# Designing a nanobody against MoaD

The target was the molybdopterin synthase subunit MoaD from Cytophaga.

Target sequence: MKVHVFAALKDVMPAALELNATDIRTIRELKETLLLTYPDAVTLLNACRFSSEKEILPLEKEITDYENIFVIPPSSGG

Starting nanobody, numbered sequentially: QVQLQESGGGLVQAGGSLRLSCAAAGRTSSLSAMGWFRQAPGKEREFVGTMILSSGRTYYADSVKGRFIISRDNAKNTVYLQMNSLKPEDTAVYYCAALRYDYATGEYEPYWGQGTQVTVSS

Modelled complex:
């Protein structure tokens, strides 16, 4: 499973990551793994949304079949 | 509002083993993950491994995979790092870290321990 991060997240973690999907079952577990792996990214990651190529994924979504997950920081409110 | 206390560090010969403990105290009912980092002199802090507390699933850095094992005591809010086949390059201060989920804000809060020294002699 590849995890892709955007915008300011690239300043505090790698822009793309390969993670073992057998150890990560849900978006929540992915988020918790990233938060502990990249502690400098915690503030941004708390505010991020997670997405497939097609849709925003809720925290409880099972992700064992996804090849790519995209981590999207919040946009400026407008 | 979470305090982490590491123990079990010390001096060990290369090829030996050590087991570190990290006990969590305070507002522990909402801990979601616990893990380990290390920092050698003059180097950046390095991720070692983490455990997701709801499932018990673990994830390790490649440099320690197969040699280090994270386990827990469910009753004590304690996680362990069993370090086997130790090498001089494993010498570092080892830090426990934890994530607490704050239901009021919907955000995770990280906490770190003070660290315990592990020294591996050749």
């Amino acid at each position: 499973m590849k995890v892709h991060v955007f915008a300011a997240l690239k300043d505090v973690m790698p822009a793309a990551l390969e993670l073992n999907a057998t150890d990560i079952r849900t978006i929540r577990e992915l988020k918790e793994t990233l938060l502990l792996t990249y502690p400098d990214a915690v503030t941004l990651l708390n505010a991020c949304r997670f997405s497939s190529e097609k849709e925003i994924l809720p925290l409880e979504k099972e992700i064992t079949d996804y090849e790519n997950i995209f981590v999207i920081p919040p946009s400026s409110g407008g | 509002q979470v305090q982490l206390q590491e123990s079990g560090g010390g001096l060990v010969q290369a090829g030996g083993s050590l087991r570190l403990s990290c006990a969590a105290a305070g507002r522990t009912s909402s801990l979601s993950a616990m893990g380990w980092f290390r920092q050698a002199p003059g180097k950046e802090r390095e991720f070692v491994g983490t455990m997701i507390l709801s499932s018990g699933r673990t994830y390790y850095a490649d440099s320690v995979k197969g040699r280090f094992i994270i386990s827990r005591d469910n009753a004590k809010n304690t996680v362990y790092l069993q370090m086997n086949s130790l090498k001089p390059e494993d010498t570092a201060v080892y830090y426990c870290a934890a994530l607490r989920y704050d239901y009021a804000t919907g955000e995770y809060e990280p906490y770190w321990g003070q660290g315990t020294q592990v020294t591996v002699s050749s």

All structures and outcomes here are computed predictions, and none was tested experimentally.

## 1. I52V + Y108L

Set against the starting design, the I52V + Y108L candidate was predicted to bind far more weakly. In CDR2, I52 had touched target E32. In CDR3, Y108 had hydrogen-bonded to target R28 and E32, which leucine's side chain cannot do. No reliable pose emerged, so the new contacts were unknown.

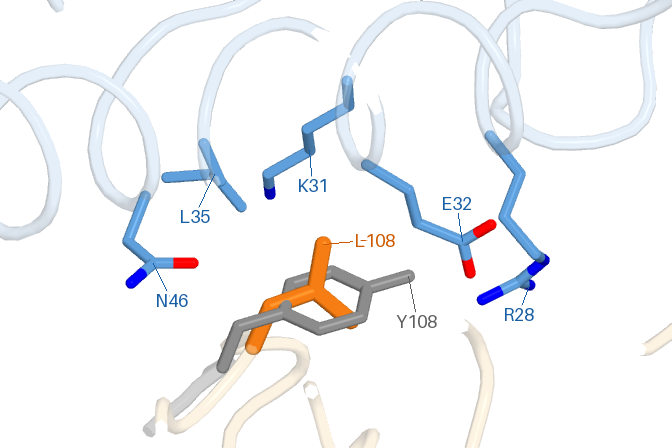
Y108L with target R28, K31, E32, L35 and N46 (old side chain gray, new orange, target residues blue). These views use one predicted model apiece and draw its polar contacts as dashes; the text goes by what most predictions agree on, which may be fewer bonds.

## 2. I52L + L99I

Bearing I52L + L99I, the binder was predicted to bind more strongly and became the working design. L52 reached target E29 as well as E32. In CDR3, I99 kept the hydrophobic contacts with target L35 and L36 but left E32, which binder S32 now touched. Either change in branching may have improved the fit.

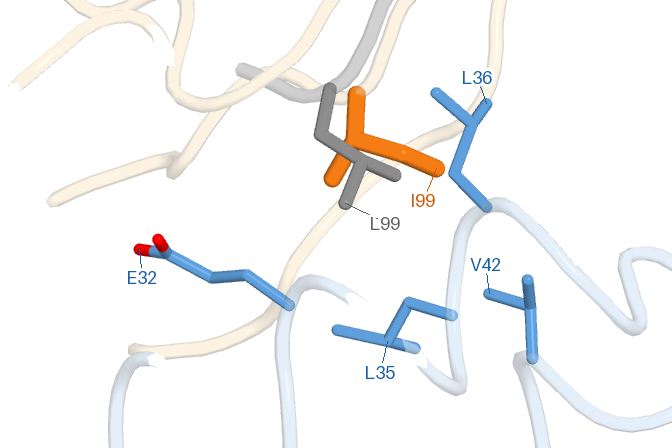
L99I with target E32, L35, L36 and V42.

## 3. Y59S + I99V

Y59S + I99V was assessed next. Predicted verdict: a loss. In CDR2, Y59 had rested against target T33, whereas serine only grazed target D23. V99 held target L35 but no longer reached L36. Both mutations shortened side chains and probably left the interface less well filled.

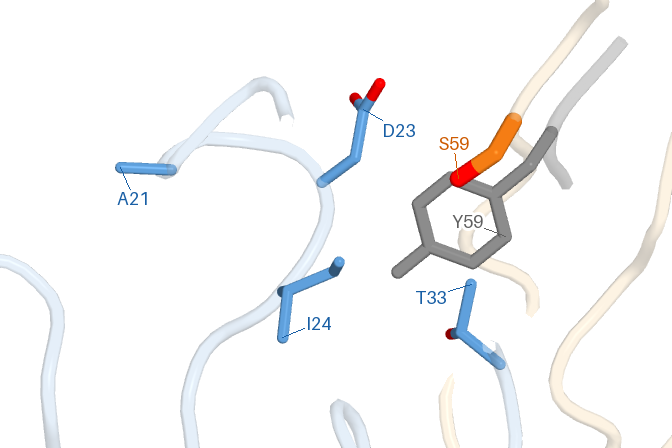
Y59S with target A21, D23, I24 and T33.

## 4. Y108N

Compared with the working design, Y108N had far inferior predicted binding. Tyrosine had lain against target K31, E32 and L35, hydrogen-bonding to E32 and, through the backbone, to N46. Asparagine gave no dependable pose. This single mutation suggested that a small polar group could not replace the ring's reach and surface.

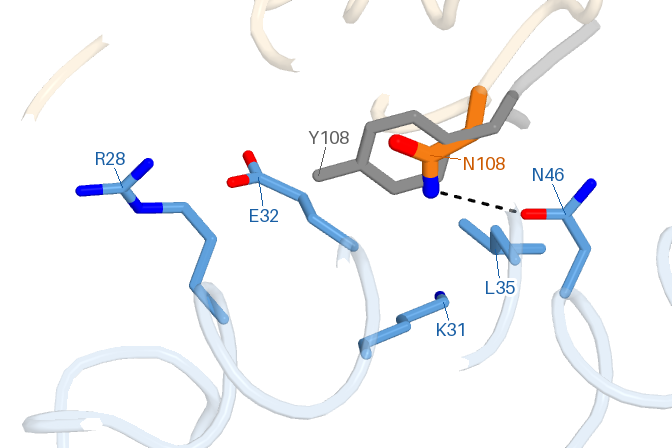
Y108N with target R28, K31, E32, L35 and N46.

## 5. Y59W + Y108P

With Y59W + Y108P, the binder was expected to bind less strongly. It adopted a different pose, with W59 on target P39 instead of T33, and P108 on target L19, away from the tyrosine's site. Proline lacks both a hydroxyl and a backbone NH, which may have helped dislodge the loop.

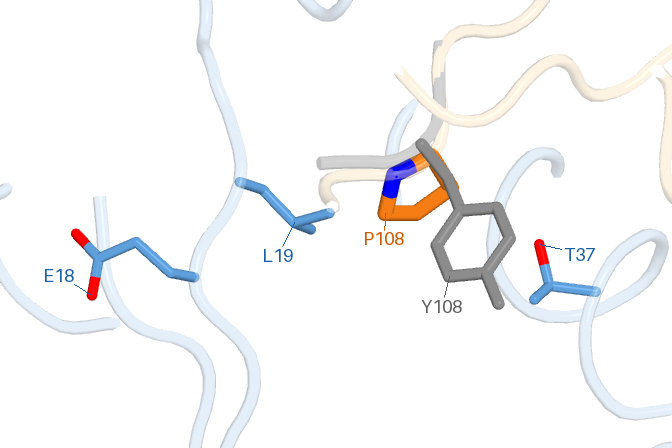
Y108P with target E18, L19 and T37, the old binder laid onto the new pose.

## 6. S32N + A97Y

For S32N + A97Y, the predicted verdict was a loss. In CDR1, N32 added a hydrogen bond to target E32. A97 had only skimmed target L36, while Y97 met L36 and P39 and hydrogen-bonded to the L35 backbone. These added contacts did not explain the decline, though crowding was possible.

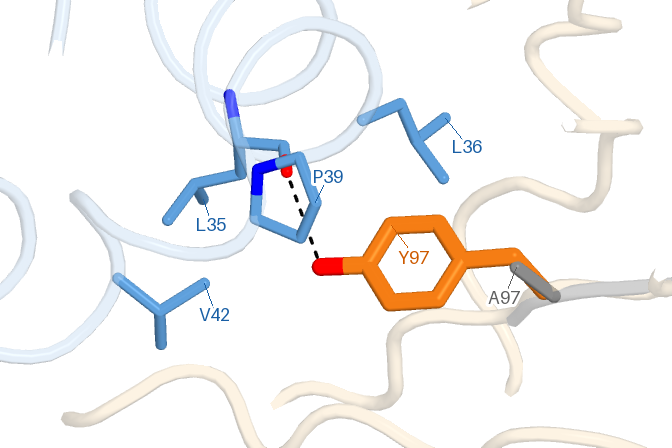
A97Y with target L35, L36, P39 and V42.

## 7. S32A + P110I

The S32A + P110I candidate surpassed the working design in predicted binding and replaced it. A32 touched target E32, as serine had. In CDR3, P110 had met target V42, and isoleucine covered P39 too. Fuller coverage of this nonpolar patch was a plausible cause, although neither mutation was tried alone.

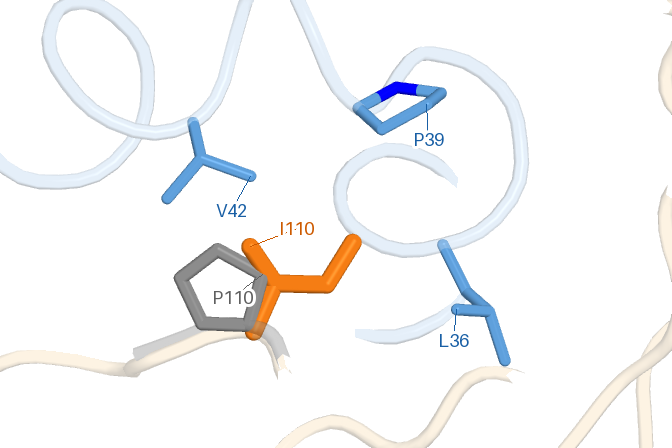
P110I with target L36, P39 and V42.

## 8. T50Y

Carrying T50Y, the binder was predicted to bind far less strongly. In CDR2, tyrosine retained threonine's contact with target L36 and hydrogen-bonded to target T33. Binder I99 gained target E32, but binder F47, L52 and R57 lost target T37, E32 and D23, respectively. The large ring apparently pushed its neighbors off the surface.

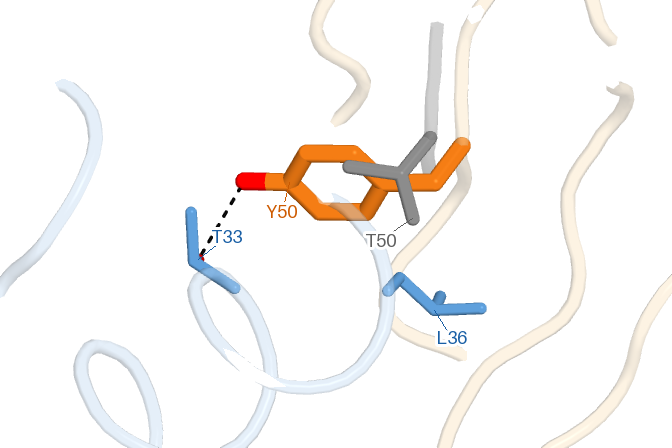
T50Y with target T33 and L36.

## 9. E107M + Y108F

E107M + Y108F was evaluated. Predicted verdict: a large loss. In CDR3, M107 touched target N46 as glutamate had. F108 preserved the ring's packing and the backbone bond to N46, but lost the hydrogen bonds to target R28 and E32. The missing hydroxyl was the likelier cause, though methionine could have contributed.

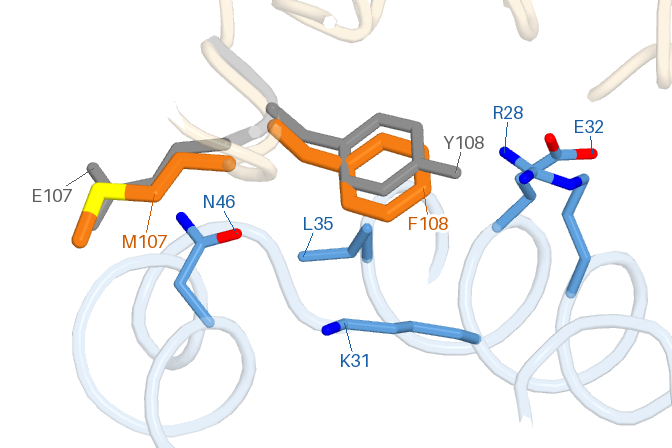
Y108F and E107M with target R28, K31, E32, L35 and N46.

## 10. T58N + Y108V

Against the working design, T58N + Y108V showed inferior predicted binding. In CDR2, position 58 barely reached target D23 with either residue. V108 touched target L35, V42 and N46 but made none of tyrosine's hydrogen bonds. Binder Y101 gained one to target K31, apparently too little to compensate, while binder E107 lost N46 and I110 lost V42.

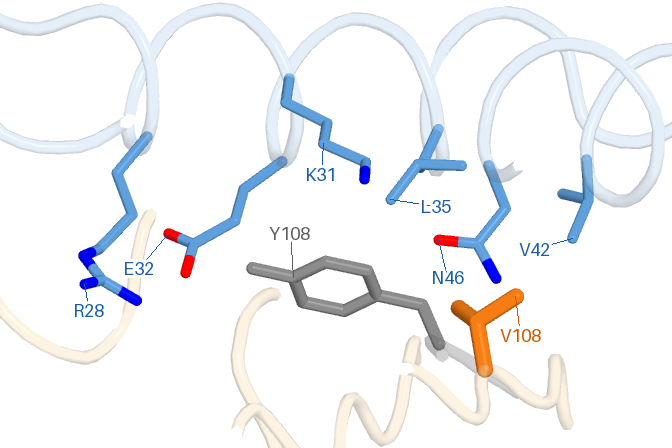
Y108V with target R28, K31, E32, L35, V42 and N46.

## 11. A97W

Bearing A97W, the binder was expected to bind far more weakly. Alanine had sat just within reach of target L36, and with tryptophan the complex could not be modelled reliably. Together with the earlier tyrosine candidate, this suggested too little room for an aromatic ring at the base of CDR3.

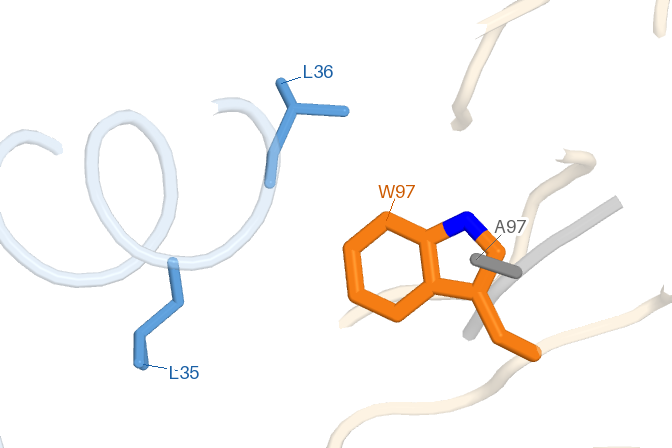
A97W with target L35 and L36.

## 12. L52Y + R57H

For L52Y + R57H, the predicted verdict was a large loss. Y52 kept target E29 and E32 and added a hydrogen bond to T33. In CDR2, R57 had touched target D23 and R25 and formed a salt bridge with E29. Histidine retained only R25, now with a hydrogen bond. This pair alone could not show which mutation was responsible.

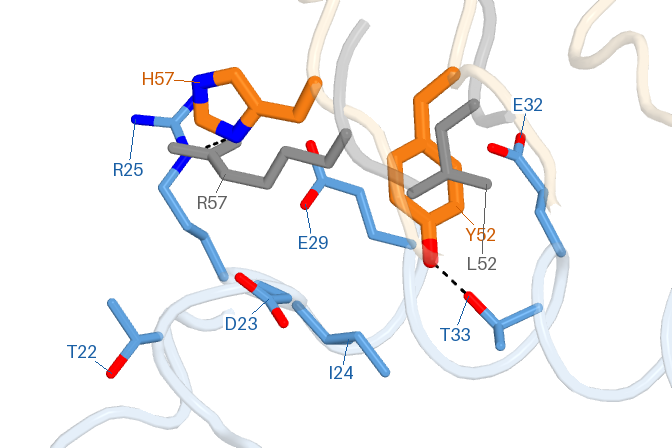
L52Y and R57H with target D23, R25, E29, E32 and T33.

## 13. A98G

In predicted binding, A98G was about level with the working design, which was retained. Alanine and glycine at this CDR3 position both made only marginal contact with target L36, so the methyl group seemed to contribute little.

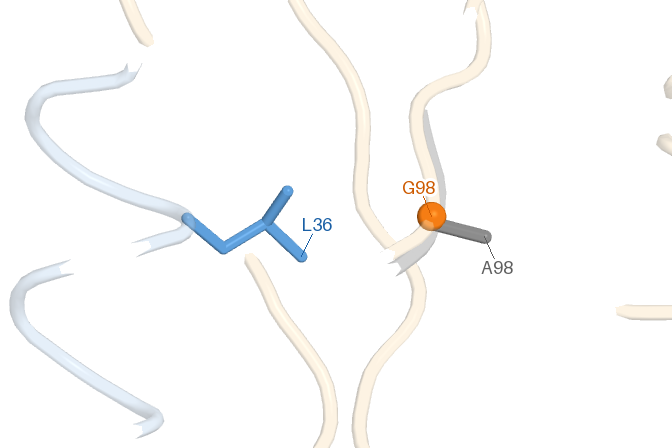
A98G with target L36.

## 14. L52N + T58D

With L52N + T58D, the binder was predicted to bind less strongly. N52 traded leucine's packing against target E29 and E32 for a hydrogen bond to E32, perhaps a poor exchange. D58 remained at the fringe of target D23, where its like charge may also have been unfavorable.

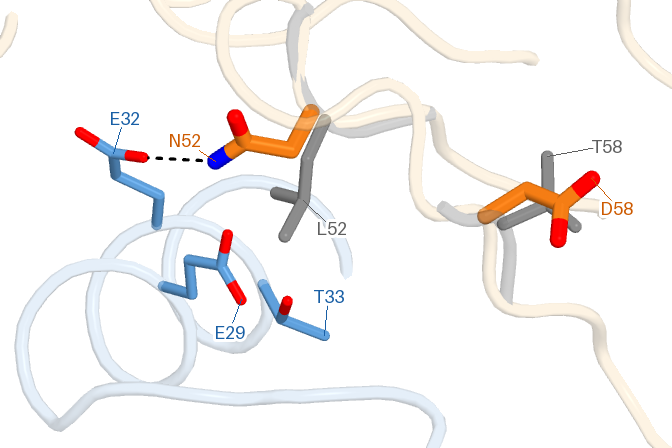
L52N and T58D with target E29, E32 and T33.

## 15. E107Q

E107Q was assessed. Predicted verdict: neutral, leaving the working design in place. Glutamine lay against target N46 just as glutamate had. Their shapes are similar, so the negative charge appeared unnecessary for this contact.

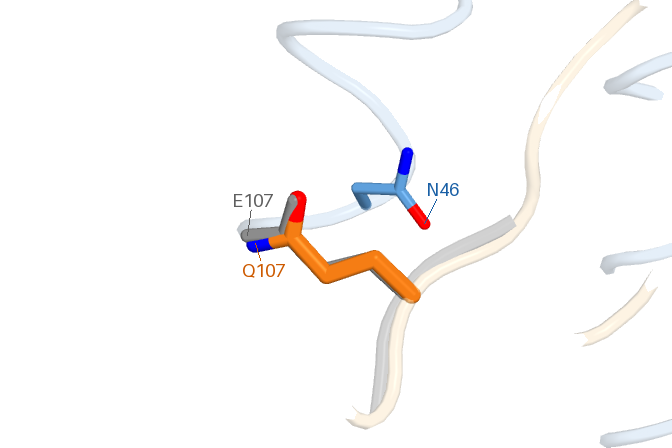
E107Q with target N46.

## 16. L52Y

Set against the working design, L52Y alone had inferior predicted binding. Tyrosine again added target T33 to leucine's contacts, and binder S55 gained a hydrogen bond to target E29, but binder Y59 lost target L19. The ring may have displaced the loop. The decline was smaller than in candidate 12, implying that R57H had added to that loss.

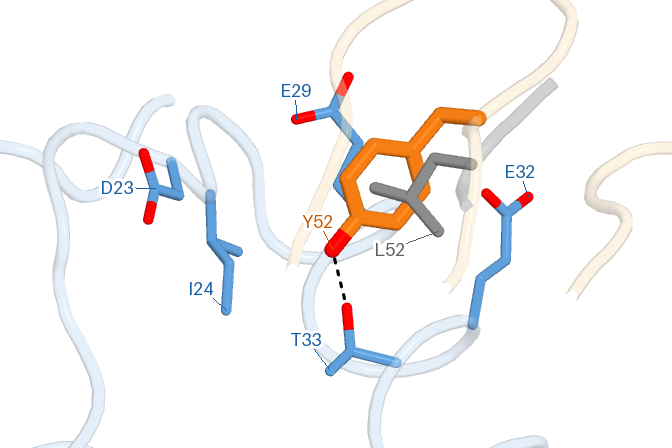
L52Y with target D23, I24, E29, E32 and T33.

## 17. I99L + Y108L

Carrying I99L + Y108L, the binder was expected to bind far less strongly. L99 regained target E32. L108 kept target K31, L35 and the backbone bond to N46, but lost R28 and E32. Binder Y101 hydrogen-bonded to R28 instead. Losing the tyrosine probably dominated, although reversing the earlier mutation at 99 may have mattered too.

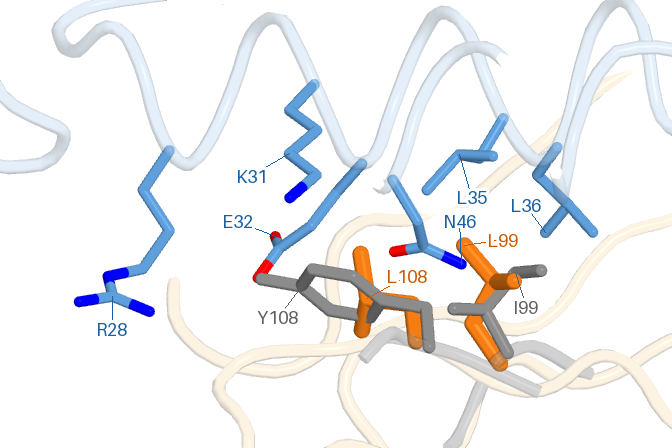
Y108L and I99L with target R28, K31, E32, L35, L36 and N46.

## 18. A32I + L52M

For A32I + L52M, the predicted verdict was a large loss. I32 touched target E32 as alanine had, M52 kept E32 but lost E29, and binder Y59 lost target L19. Extra bulk beside E32 may have disturbed the fit, but these modest contact changes did not explain so large a decline.

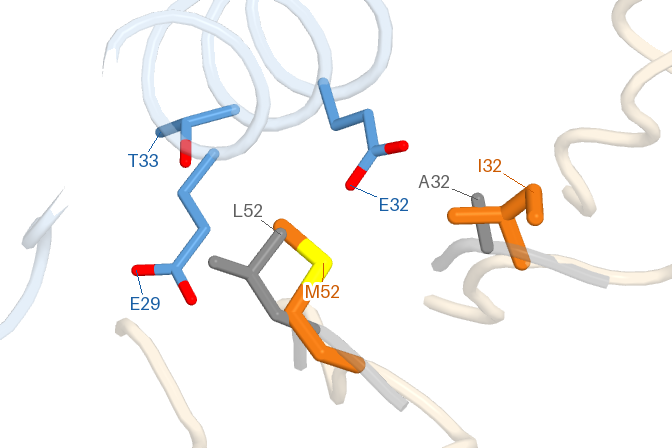
L52M and A32I with target E29, E32 and T33.

## 19. R57Y

Compared with the working design, R57Y had superior predicted binding and was carried forward. Arginine's salt bridge with target E29 had come with a like charge nearby, target R25. Tyrosine gave up both and lay against target D23 and I24. Binder A33 gained target L36 and Y59 gained T37, while I110 lost V42. Since histidine had not appeared to help, the ring's fit probably mattered beyond simply removing the charge.

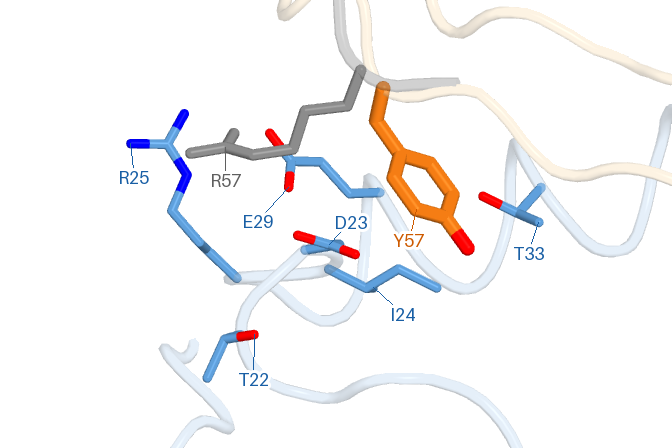
R57Y with target D23, I24, R25 and E29.

## The resulting design

The best design combined S32A + I52L + R57Y + L99I + P110I. It was predicted to bind far better than the starting nanobody, with a confidently modelled interface.

Final sequence: QVQLQESGGGLVQAGGSLRLSCAAAGRTSSLAAMGWFRQAPGKEREFVGTMLLSSGYTYYADSVKGRFIISRDNAKNTVYLQMNSLKPEDTAVYYCAAIRYDYATGEYEIYWGQGTQVTVSS

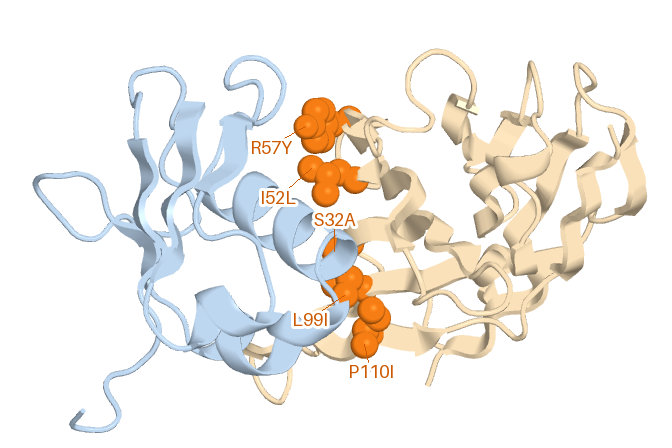
The whole final complex, with the target pale blue, the binder pale orange and side chains that differ from the start as orange spheres.

## What this target wants from a binder

The predictions favored tyrosine at binder position 108, with its ring against target K31, E32 and L35 and its hydroxyl available to R28 and E32. Every candidate that replaced it fared worse, though only asparagine was tried alone.

They also favored nonpolar cover for target L35, L36 and P39, supplied by binder A33, I99 and I110 and framework F37 and W112. In CDR2, leucine suited position 52 beside target E29 and E32, while tyrosines suited 57, against D23 and I24, and 59, against L19 and T37. The preferences for A32, L52, I99 and I110 came from paired mutations and were less certain individually.

The predictions argued against aromatic bulk at binder positions 50, 52 and 97, and more tentatively against enlarging 32 or shrinking 59 and 99. Position 98 tolerated glycine and 107 tolerated glutamine. Added hydrogen bonds often accompanied weaker predicted binding, so the models favored side chains that fitted the available space while leaving Y108 in place.